The target was the macrophage receptor MARCO from Holothuria leucospilota.

Target sequence: MYVHFSQTSDGLQGIRLTDATNSLSGRVKILYDNQWGFVCGDDQWDLNDARVVCRQLGYDKATQIYTFSPRRVPKIVWMSNVQCRGNETSISSCRHERFRQGSCSIGKYAGVACQGKCIQYLNTHTCKQEAFCTNS

Starting minibinder sequence: MSKKERDEYMKEFLEALKDANIKEIKQLLDDIRDHMMNPKYRPVMEKLYKIYEKKLKEKEKAAQ

Co-folded model of the target and the binder:
């Protein structure tokens, strides 16, 4: 499940992860003005930002952040200097550079790894607490 | 979209394709599809999409 469409008061229309490896991790893209664009992976990109992205996508938590340097082609970038507290419901509610098509001079783009809910249970055969986590 | 901007898009995407592997081609196709959502970019991106898709099919067949 790679795509969440929504409508926020600031015009954010959707969010998704790309990279085709799985549905839990990838490059962050946001839909604004009917155009998917990247989030700059600058020095402000951190785990608090990732928690917001993962929650917005319907996952329980974020496990990791990363940045990637894709092949050099023209790219659409909507956000930079994202500074979430971690409890926001949408990345658009975090402190950030305004939504405007711009560039990412560092050449690195934001990525996250998410994790679904985990259920803890007592295994009656081993007498140990174990966890089962959802999603591929 | 100006002629200069169109030529730059064509040039940059074709250069990236020359040595791209299957994973990279798939990533770039995703970017091409995203650009095609905007009518401004659609004509040039449709041309690139066809070129990239043909190359991807050739590489996937060769990898079998």
């Amino acid at each position: 499940m790679y795509v969440h469409f929504s409508q926020t008061s600031d015009g954010l229309q959707g969010i998704r992860l790309t990279d085709a490896t799985n549905s839990l991790s990838g490059r962050v893209k946001i839909l604004y003005d009917n155009q998917w664009g990247f989030v700059c992976g600058d020095d402000q990109w951190d785990l608090n930002d990732a928690r917001v992205v993962c929650r917005q996508l319907g996952y329980d938590k974020a496990t990791q952040i990363y940045t990637f340097s894709p092949r050099r082609v023209p790219k659409i970038v909507w956000m930079s200097n994202v500074q979430c507290r971690g409890n926001e419901t949408s990345i658009s509610s975090c402190r950030h550079e305004r939504f405007r098509q711009g560039s990412c001079s560092i050449g690195k783009y934001a990525g996250v790894a998410c994790q679904g809910k985990c259920i803890q249970y007592l295994n009656t055969h081993t007498c140990k607490q174990e966890a089962f986590c959802t999603n591929s | 979209m100006s002629k200069k901007e169109r030529d730059e898009y064509m040039k940059e995407f074709l250069e990236a394709l020359k040595d791209a592997n299957i994973k990279e081609i798939k990533q770039l196709l995703d970017d091409i599809r995203d650009h095609m959502m905007n009518p401004k970019y659609r004509p040039v991106m449709e041309k690139l999409y066809k070129i990239y898709e043909k190359k991807l099919k050739e590489k996937e067949k060769a990898a079998q």

All structures and binding outcomes reported here were predicted computationally; none was measured.

In the first round, the predicted affinity conferred by E24K fell far below that of the parent sequence, the best design so far. E24, on the binder's second helix, had formed a salt bridge with R71 in a target loop. Lysine would bring positive charge up to that arginine, which may explain why no reliable complex was modelled.

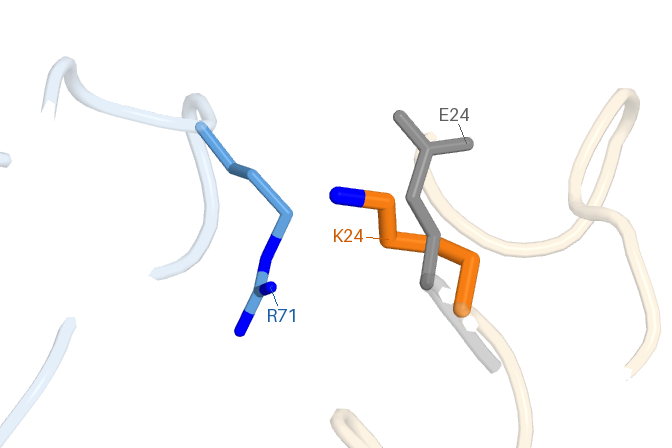
E24K beside target R71, with the old side chain in gray, the new one in orange and target residues in blue. Only one of the repeated predictions is pictured each time, with dashes for its possible hydrogen bonds; the discussion ignores those that don't recur across predictions.

After Q27K, the binder was predicted to hold the target about as tightly as the parent sequence did. The second-helix glutamine had only grazed target D19 and R27, whereas lysine rested against D19. Small gains elsewhere may have offset the salt bridges lost from binder D30 to target R27 and from binder D31 to target K29. The change was not kept.

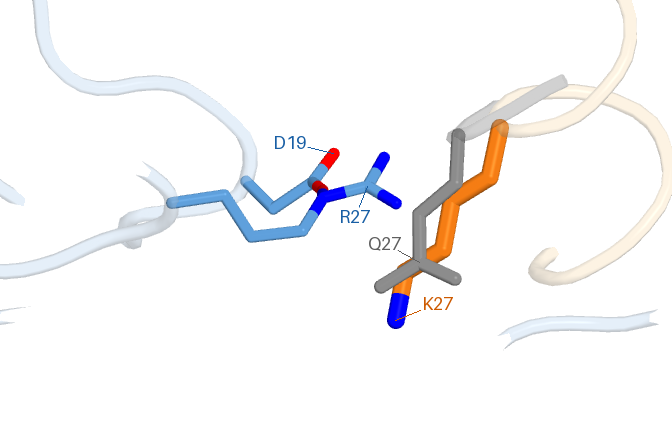
Q27K with target D19 and R27.

With the parent sequence as the baseline, H35W raised predicted affinity. Histidine, on the second helix, had lain against target I76 alone. Tryptophan extended across P74, K75 and I76 and hydrogen-bonded to the P74 backbone, suggesting that this loop suited a broad ring carrying a hydrogen-bond donor. The variant became the parent sequence.

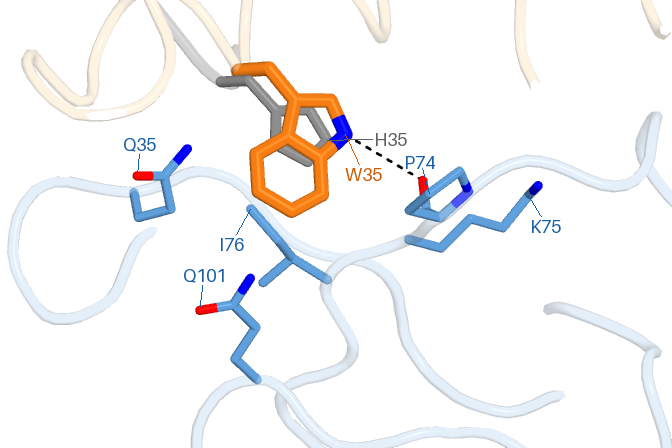
H35W with target Q35, P74, K75, I76 and Q101.

The next change was D34Y, and the outcome for predicted binding was a steep decline. Binder D34 had paired with R16 and K29 on the target's strands, hydrogen-bonded to Q35 through a backbone contact and leaned on W36. No dependable pose emerged with tyrosine, which presumably removed a needed charge, crowded the site, or both.

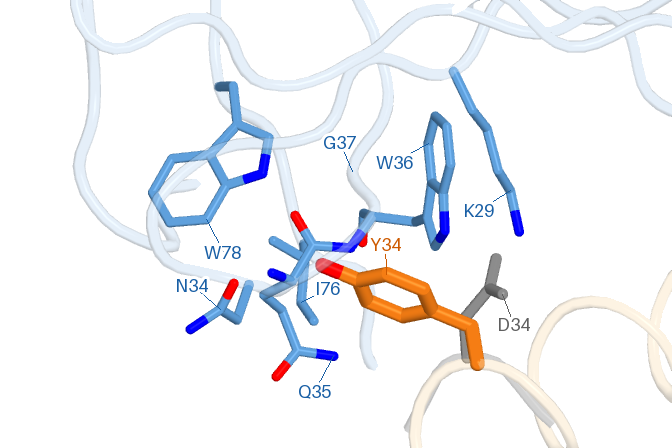
D34Y, overlaid on the earlier design's pose, with target K29, Q35, W36 and I76.

The E12I/W35Q variant, built from the parent sequence, was predicted to be the weaker binder. On the first helix, isoleucine kept the glutamate's contact with target P74 and added V73. Glutamine at binder position 35, however, only brushed the target, giving up the tryptophan's loop coverage and hydrogen bond. That loss seemed the likelier cause, although the changes were not separated.

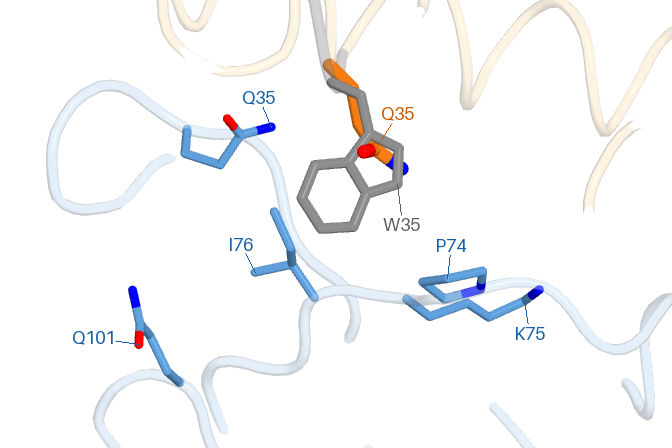
W35Q with target Q35, P74, K75 and I76.

Computationally, the binder carrying Q27W/D31E bound less favorably than the parent sequence. Tryptophan lay against target D19 and R27 but lacked the glutamine's backbone hydrogen bond to R27. At binder position 31, glutamate retained target K29 and F38 but lost the salt bridge to R27, while neighboring binder D30 lost its bridges to R27 and K29. The larger side chains may have disturbed this charged network.

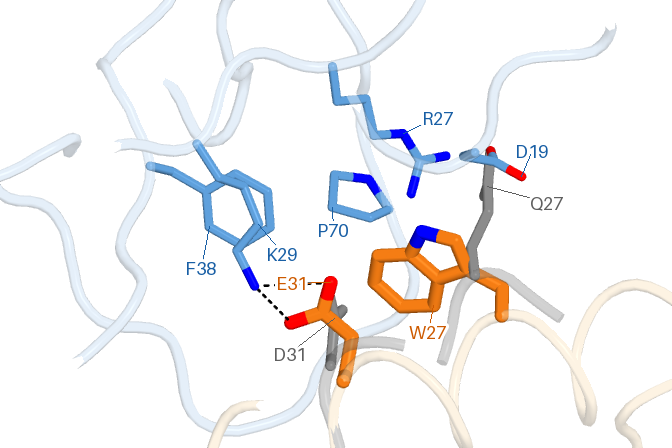
Q27W/D31E with target D19, R27, K29 and F38.

The modelled affinity conferred by E12L/D30E trailed that of the parent sequence. Leucine touched target P74 as glutamate had. Binder D30 had bridged target R16, R27 and K29 and hydrogen-bonded to T18; the longer E30 kept only the R16 bridge and approached the like-charged target D19. Side-chain length therefore appeared to matter even with charge conserved, though a contribution from E12L could not be excluded.

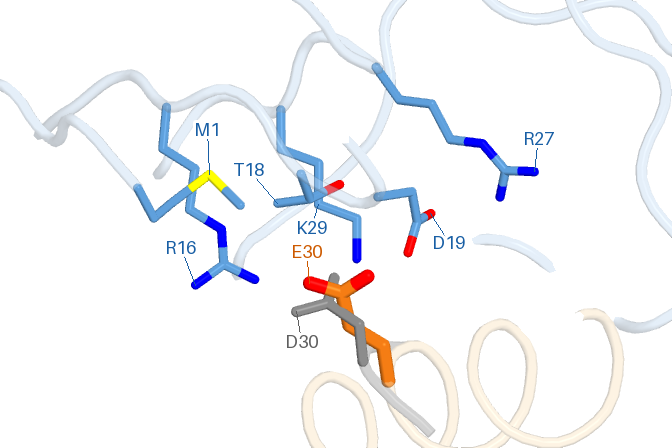
D30E with target R16, T18, D19, R27 and K29.

After D19E/K23R/L28F/D31S, the binder was expected to hold the target far more loosely than the parent sequence did. Binder D19 had paired with target R71, L28 had nestled against R71 and V73, and D31 had bridged R27 and K29; binder K23 was peripheral. Lost charge at position 31 and added bulk at 28 were plausible causes, but no credible complex was available to distinguish them.

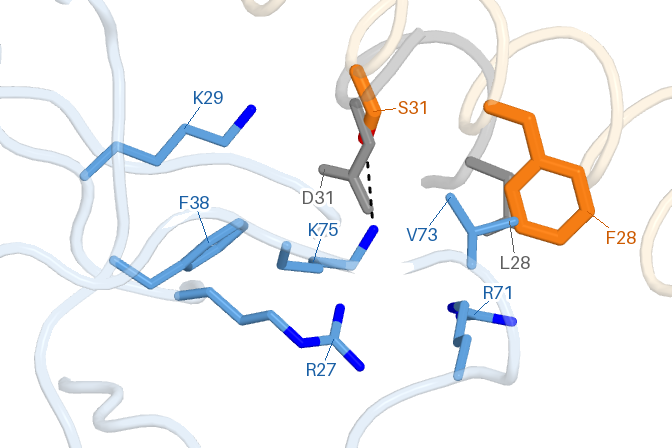
D31S/L28F with target R27, K29, F38, R71 and V73.

Relative to the parent sequence, Y9I/D19E/E24D/W35R sharply lowered predicted affinity, and the binder found no well-defined placement. The changes removed the aromatic rings that had met target P74 and altered the reach of both acids paired with target R71. Arginine at binder position 35 might also have been repelled by target K75, though no single cause was established.

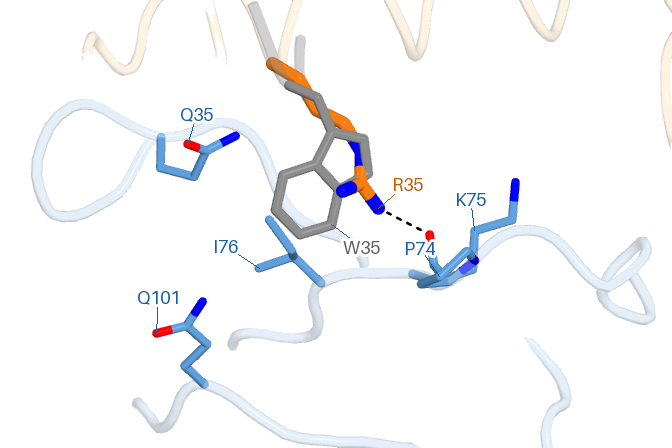
W35R with target P74, K75 and I76.

The binder next received Y9W/A20W/D34H/Y41S, and predicted binding declined severely. Binder Y9 had rested on target P74, whereas A20, in a loop, and Y41, on the third helix, had made only glancing contact. The pose was too uncertain to interpret, but D34H, like D34Y, removed the acid facing target R16 and K29, offering one possible explanation.

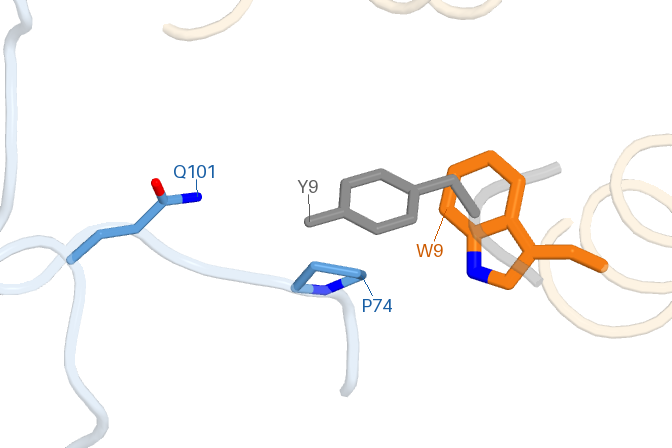
Y9W, overlaid on the earlier design's pose, with target P74 and Q101.

Derived from the parent sequence, E24K/Q27R/D30E/N38A was by far the weaker binder in prediction and had no trustworthy pose. It repeated the charge reversal opposite target R71, which alone had been very damaging. It also placed an arginine beside target R27 and lengthened binder D30. The binder's loop residue N38 had scarcely reached target Q35, so its replacement probably mattered less.

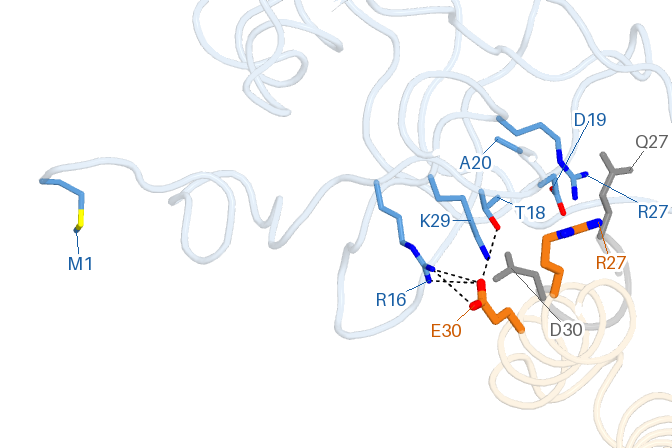
D30E/Q27R with target R16, T18, D19, R27 and K29.

In the calculations, K23A/E24Q/L28I/D31E compared very unfavorably with the parent sequence. Binder E31 preserved the aspartate's contacts, and K23 had offered little to lose. Around target R71, however, Q24 made no steady contact, I28 retreated to V73 alone, and binder D19 lost its salt bridge. This pattern suggested that releasing R71 was costly even without a charge reversal.

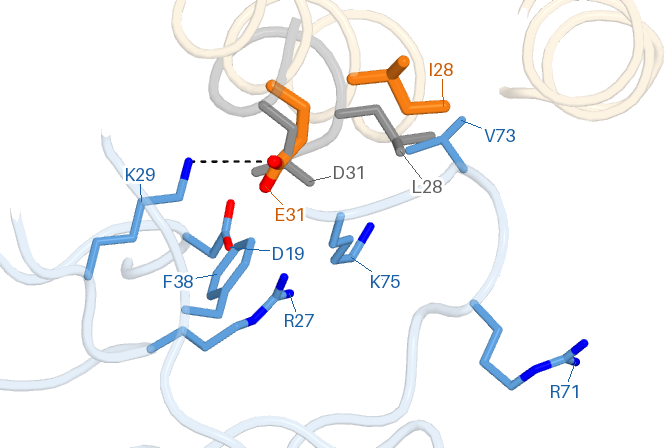
D31E/L28I with target R27, K29, F38, R71 and V73.

The predicted affinity conferred by F13I/D19T/Q27E/Y41R lay well below that of the parent sequence. The changes removed the binder's phenyl ring from target V73 and P74, withdrew an acid from R71, introduced one near target D19 and R27, and replaced the marginal binder Y41. No convincing complex was obtained, and the contacts could not identify the responsible change.

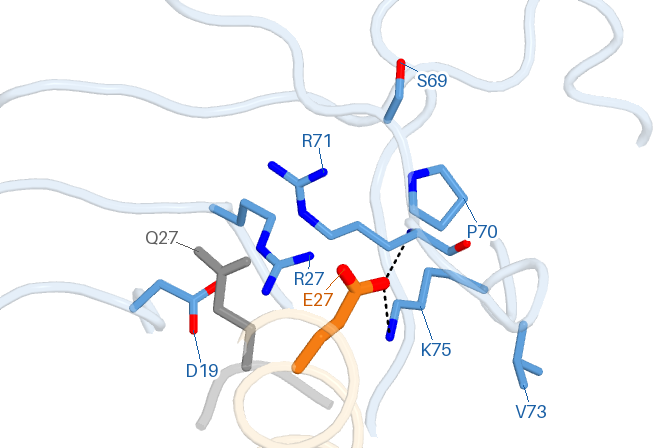
Q27E with target D19, R27, P70 and R71.

After K23S/D31W/D34V/W35I, the binder's predicted hold on the target was much looser than that of the parent sequence. Hydrophobic residues replaced the aspartates that had engaged target R16, R27 and K29, and isoleucine could not donate the tryptophan's hydrogen bond to P74. These losses, rather than that of the peripheral binder K23, probably accounted for the absence of a reliable pose.

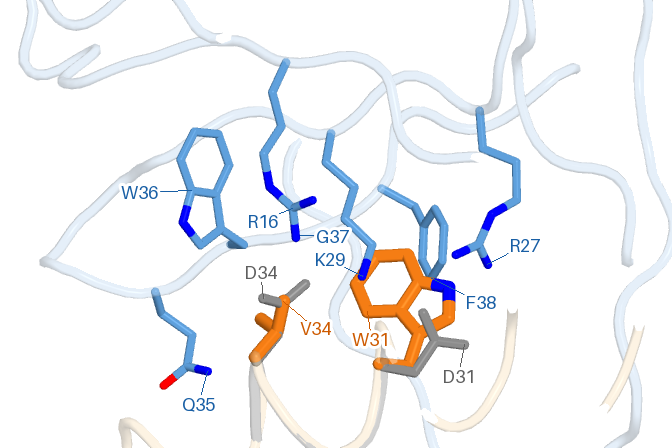
D31W/D34V, overlaid on the earlier design's pose, with target R16, R27, K29, W36 and F38.

Taking the parent sequence as the baseline, Y9W/E12D increased predicted affinity. On the first helix, tryptophan met target P74 as tyrosine had, while the shortened acid shifted from P74 to V73. Binder D30 lost its hydrogen bond to target T18. The larger ring may have covered the proline better, but the contacts did not clearly explain the gain. Both changes entered the parent sequence.

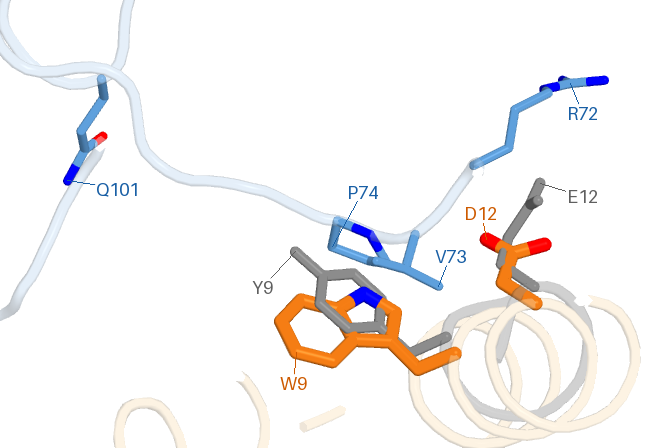
E12D/Y9W with target R72, V73, P74 and Q101.

The pair W9Y/D30E was then introduced, and the predicted outcome was a large decline. The restored tyrosine still touched target P74. Binder E30 exchanged the aspartate's contacts with target R16, K29 and T18 for a salt bridge to R27. As before, glutamate seemed to fit this basic cluster poorly, although the reversion at position 9 may have added to the cost.

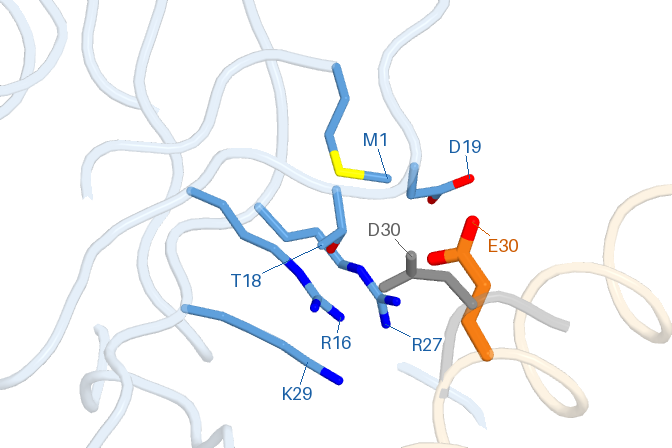
D30E among target R16, T18, D19, R27 and K29.

Built from the parent sequence, D12Y/D19T/K23R/Q27L was predicted to be the stronger binder. Binder Y12 spread over target R72, V73 and P74, where aspartate had reached only V73. Binder T19 replaced the salt bridge to target R71 with a hydrogen bond and kept the backbone one. Binder L27 added contact with target D19 and a backbone hydrogen bond to R27, while binder R23 merely skimmed target A20. Broader packing plausibly helped, though no change could be credited individually. All were carried forward.

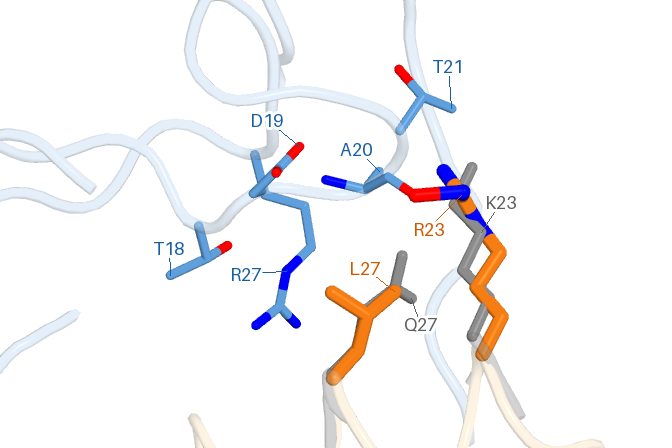
Q27L/K23R with target T18, D19, A20 and R27.

Computationally, F13M/A16D/L28G/D34E bound far less favorably than the parent sequence, and its placement was unresolved. Binder F13, A16 and L28 had supplied nonpolar contact along the target loop from R71 to P74. The changes removed a ring, introduced a charge and, with glycine, deleted a side chain and possibly weakened the helix. Lengthening binder D34 may also have misaligned its bridges to target R16 and K29.

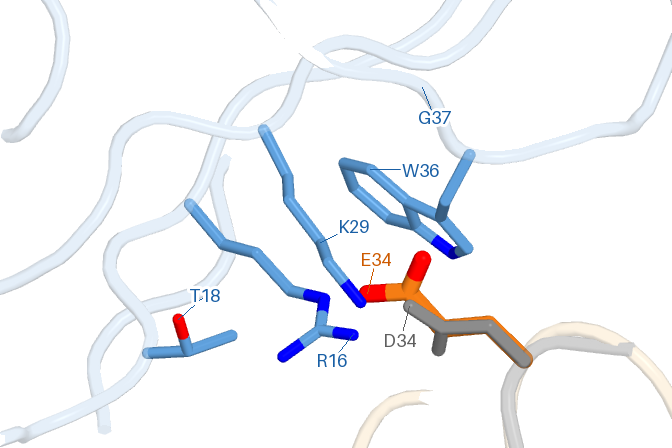
D34E, overlaid on the earlier design's pose, with target R16, T18, K29 and W36.

The best design overall was thus the D12Y/D19T/K23R/Q27L variant, which differed from the starting sequence by Y9W/E12Y/D19T/K23R/Q27L/H35W. It was predicted to bind far better than the starting design, through a confidently modelled interface.

Final sequence: MSKKERDEWMKYFLEALKTANIREIKLLLDDIRDWMMNPKYRPVMEKLYKIYEKKLKEKEKAAQ

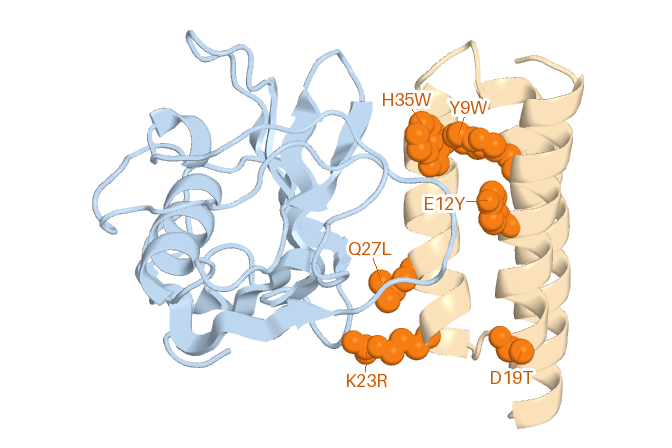
The final complex, with the target in pale blue, the binder in pale orange and side chains differing from the start as orange spheres.

Taken together, the predictions favored aromatic coverage of the target loop from R72 to I76. Tryptophan at binder position 35, which combined packing with a backbone hydrogen bond, was the only gain traced to a single change. Binder W9, Y12 and F13 completed the cover, with support that came from combined changes. At target R71, the predictions favored glutamate at binder position 24, flanked by nonpolar A16 and L28, while position 19 could be a neutral hydrogen-bonding threonine.

On the target's strands, the basic cluster of R16, R27 and K29 was best matched by short acids, namely the aspartates at binder positions 30, 31 and 34, and leucine was accommodated at position 27. The predictions argued against positive charge at position 24, tyrosine at 34 and, less directly, replacing W35 or L28. Every variant that lengthened or neutralized one of those aspartates was also predicted to bind more weakly, although most carried other changes as well.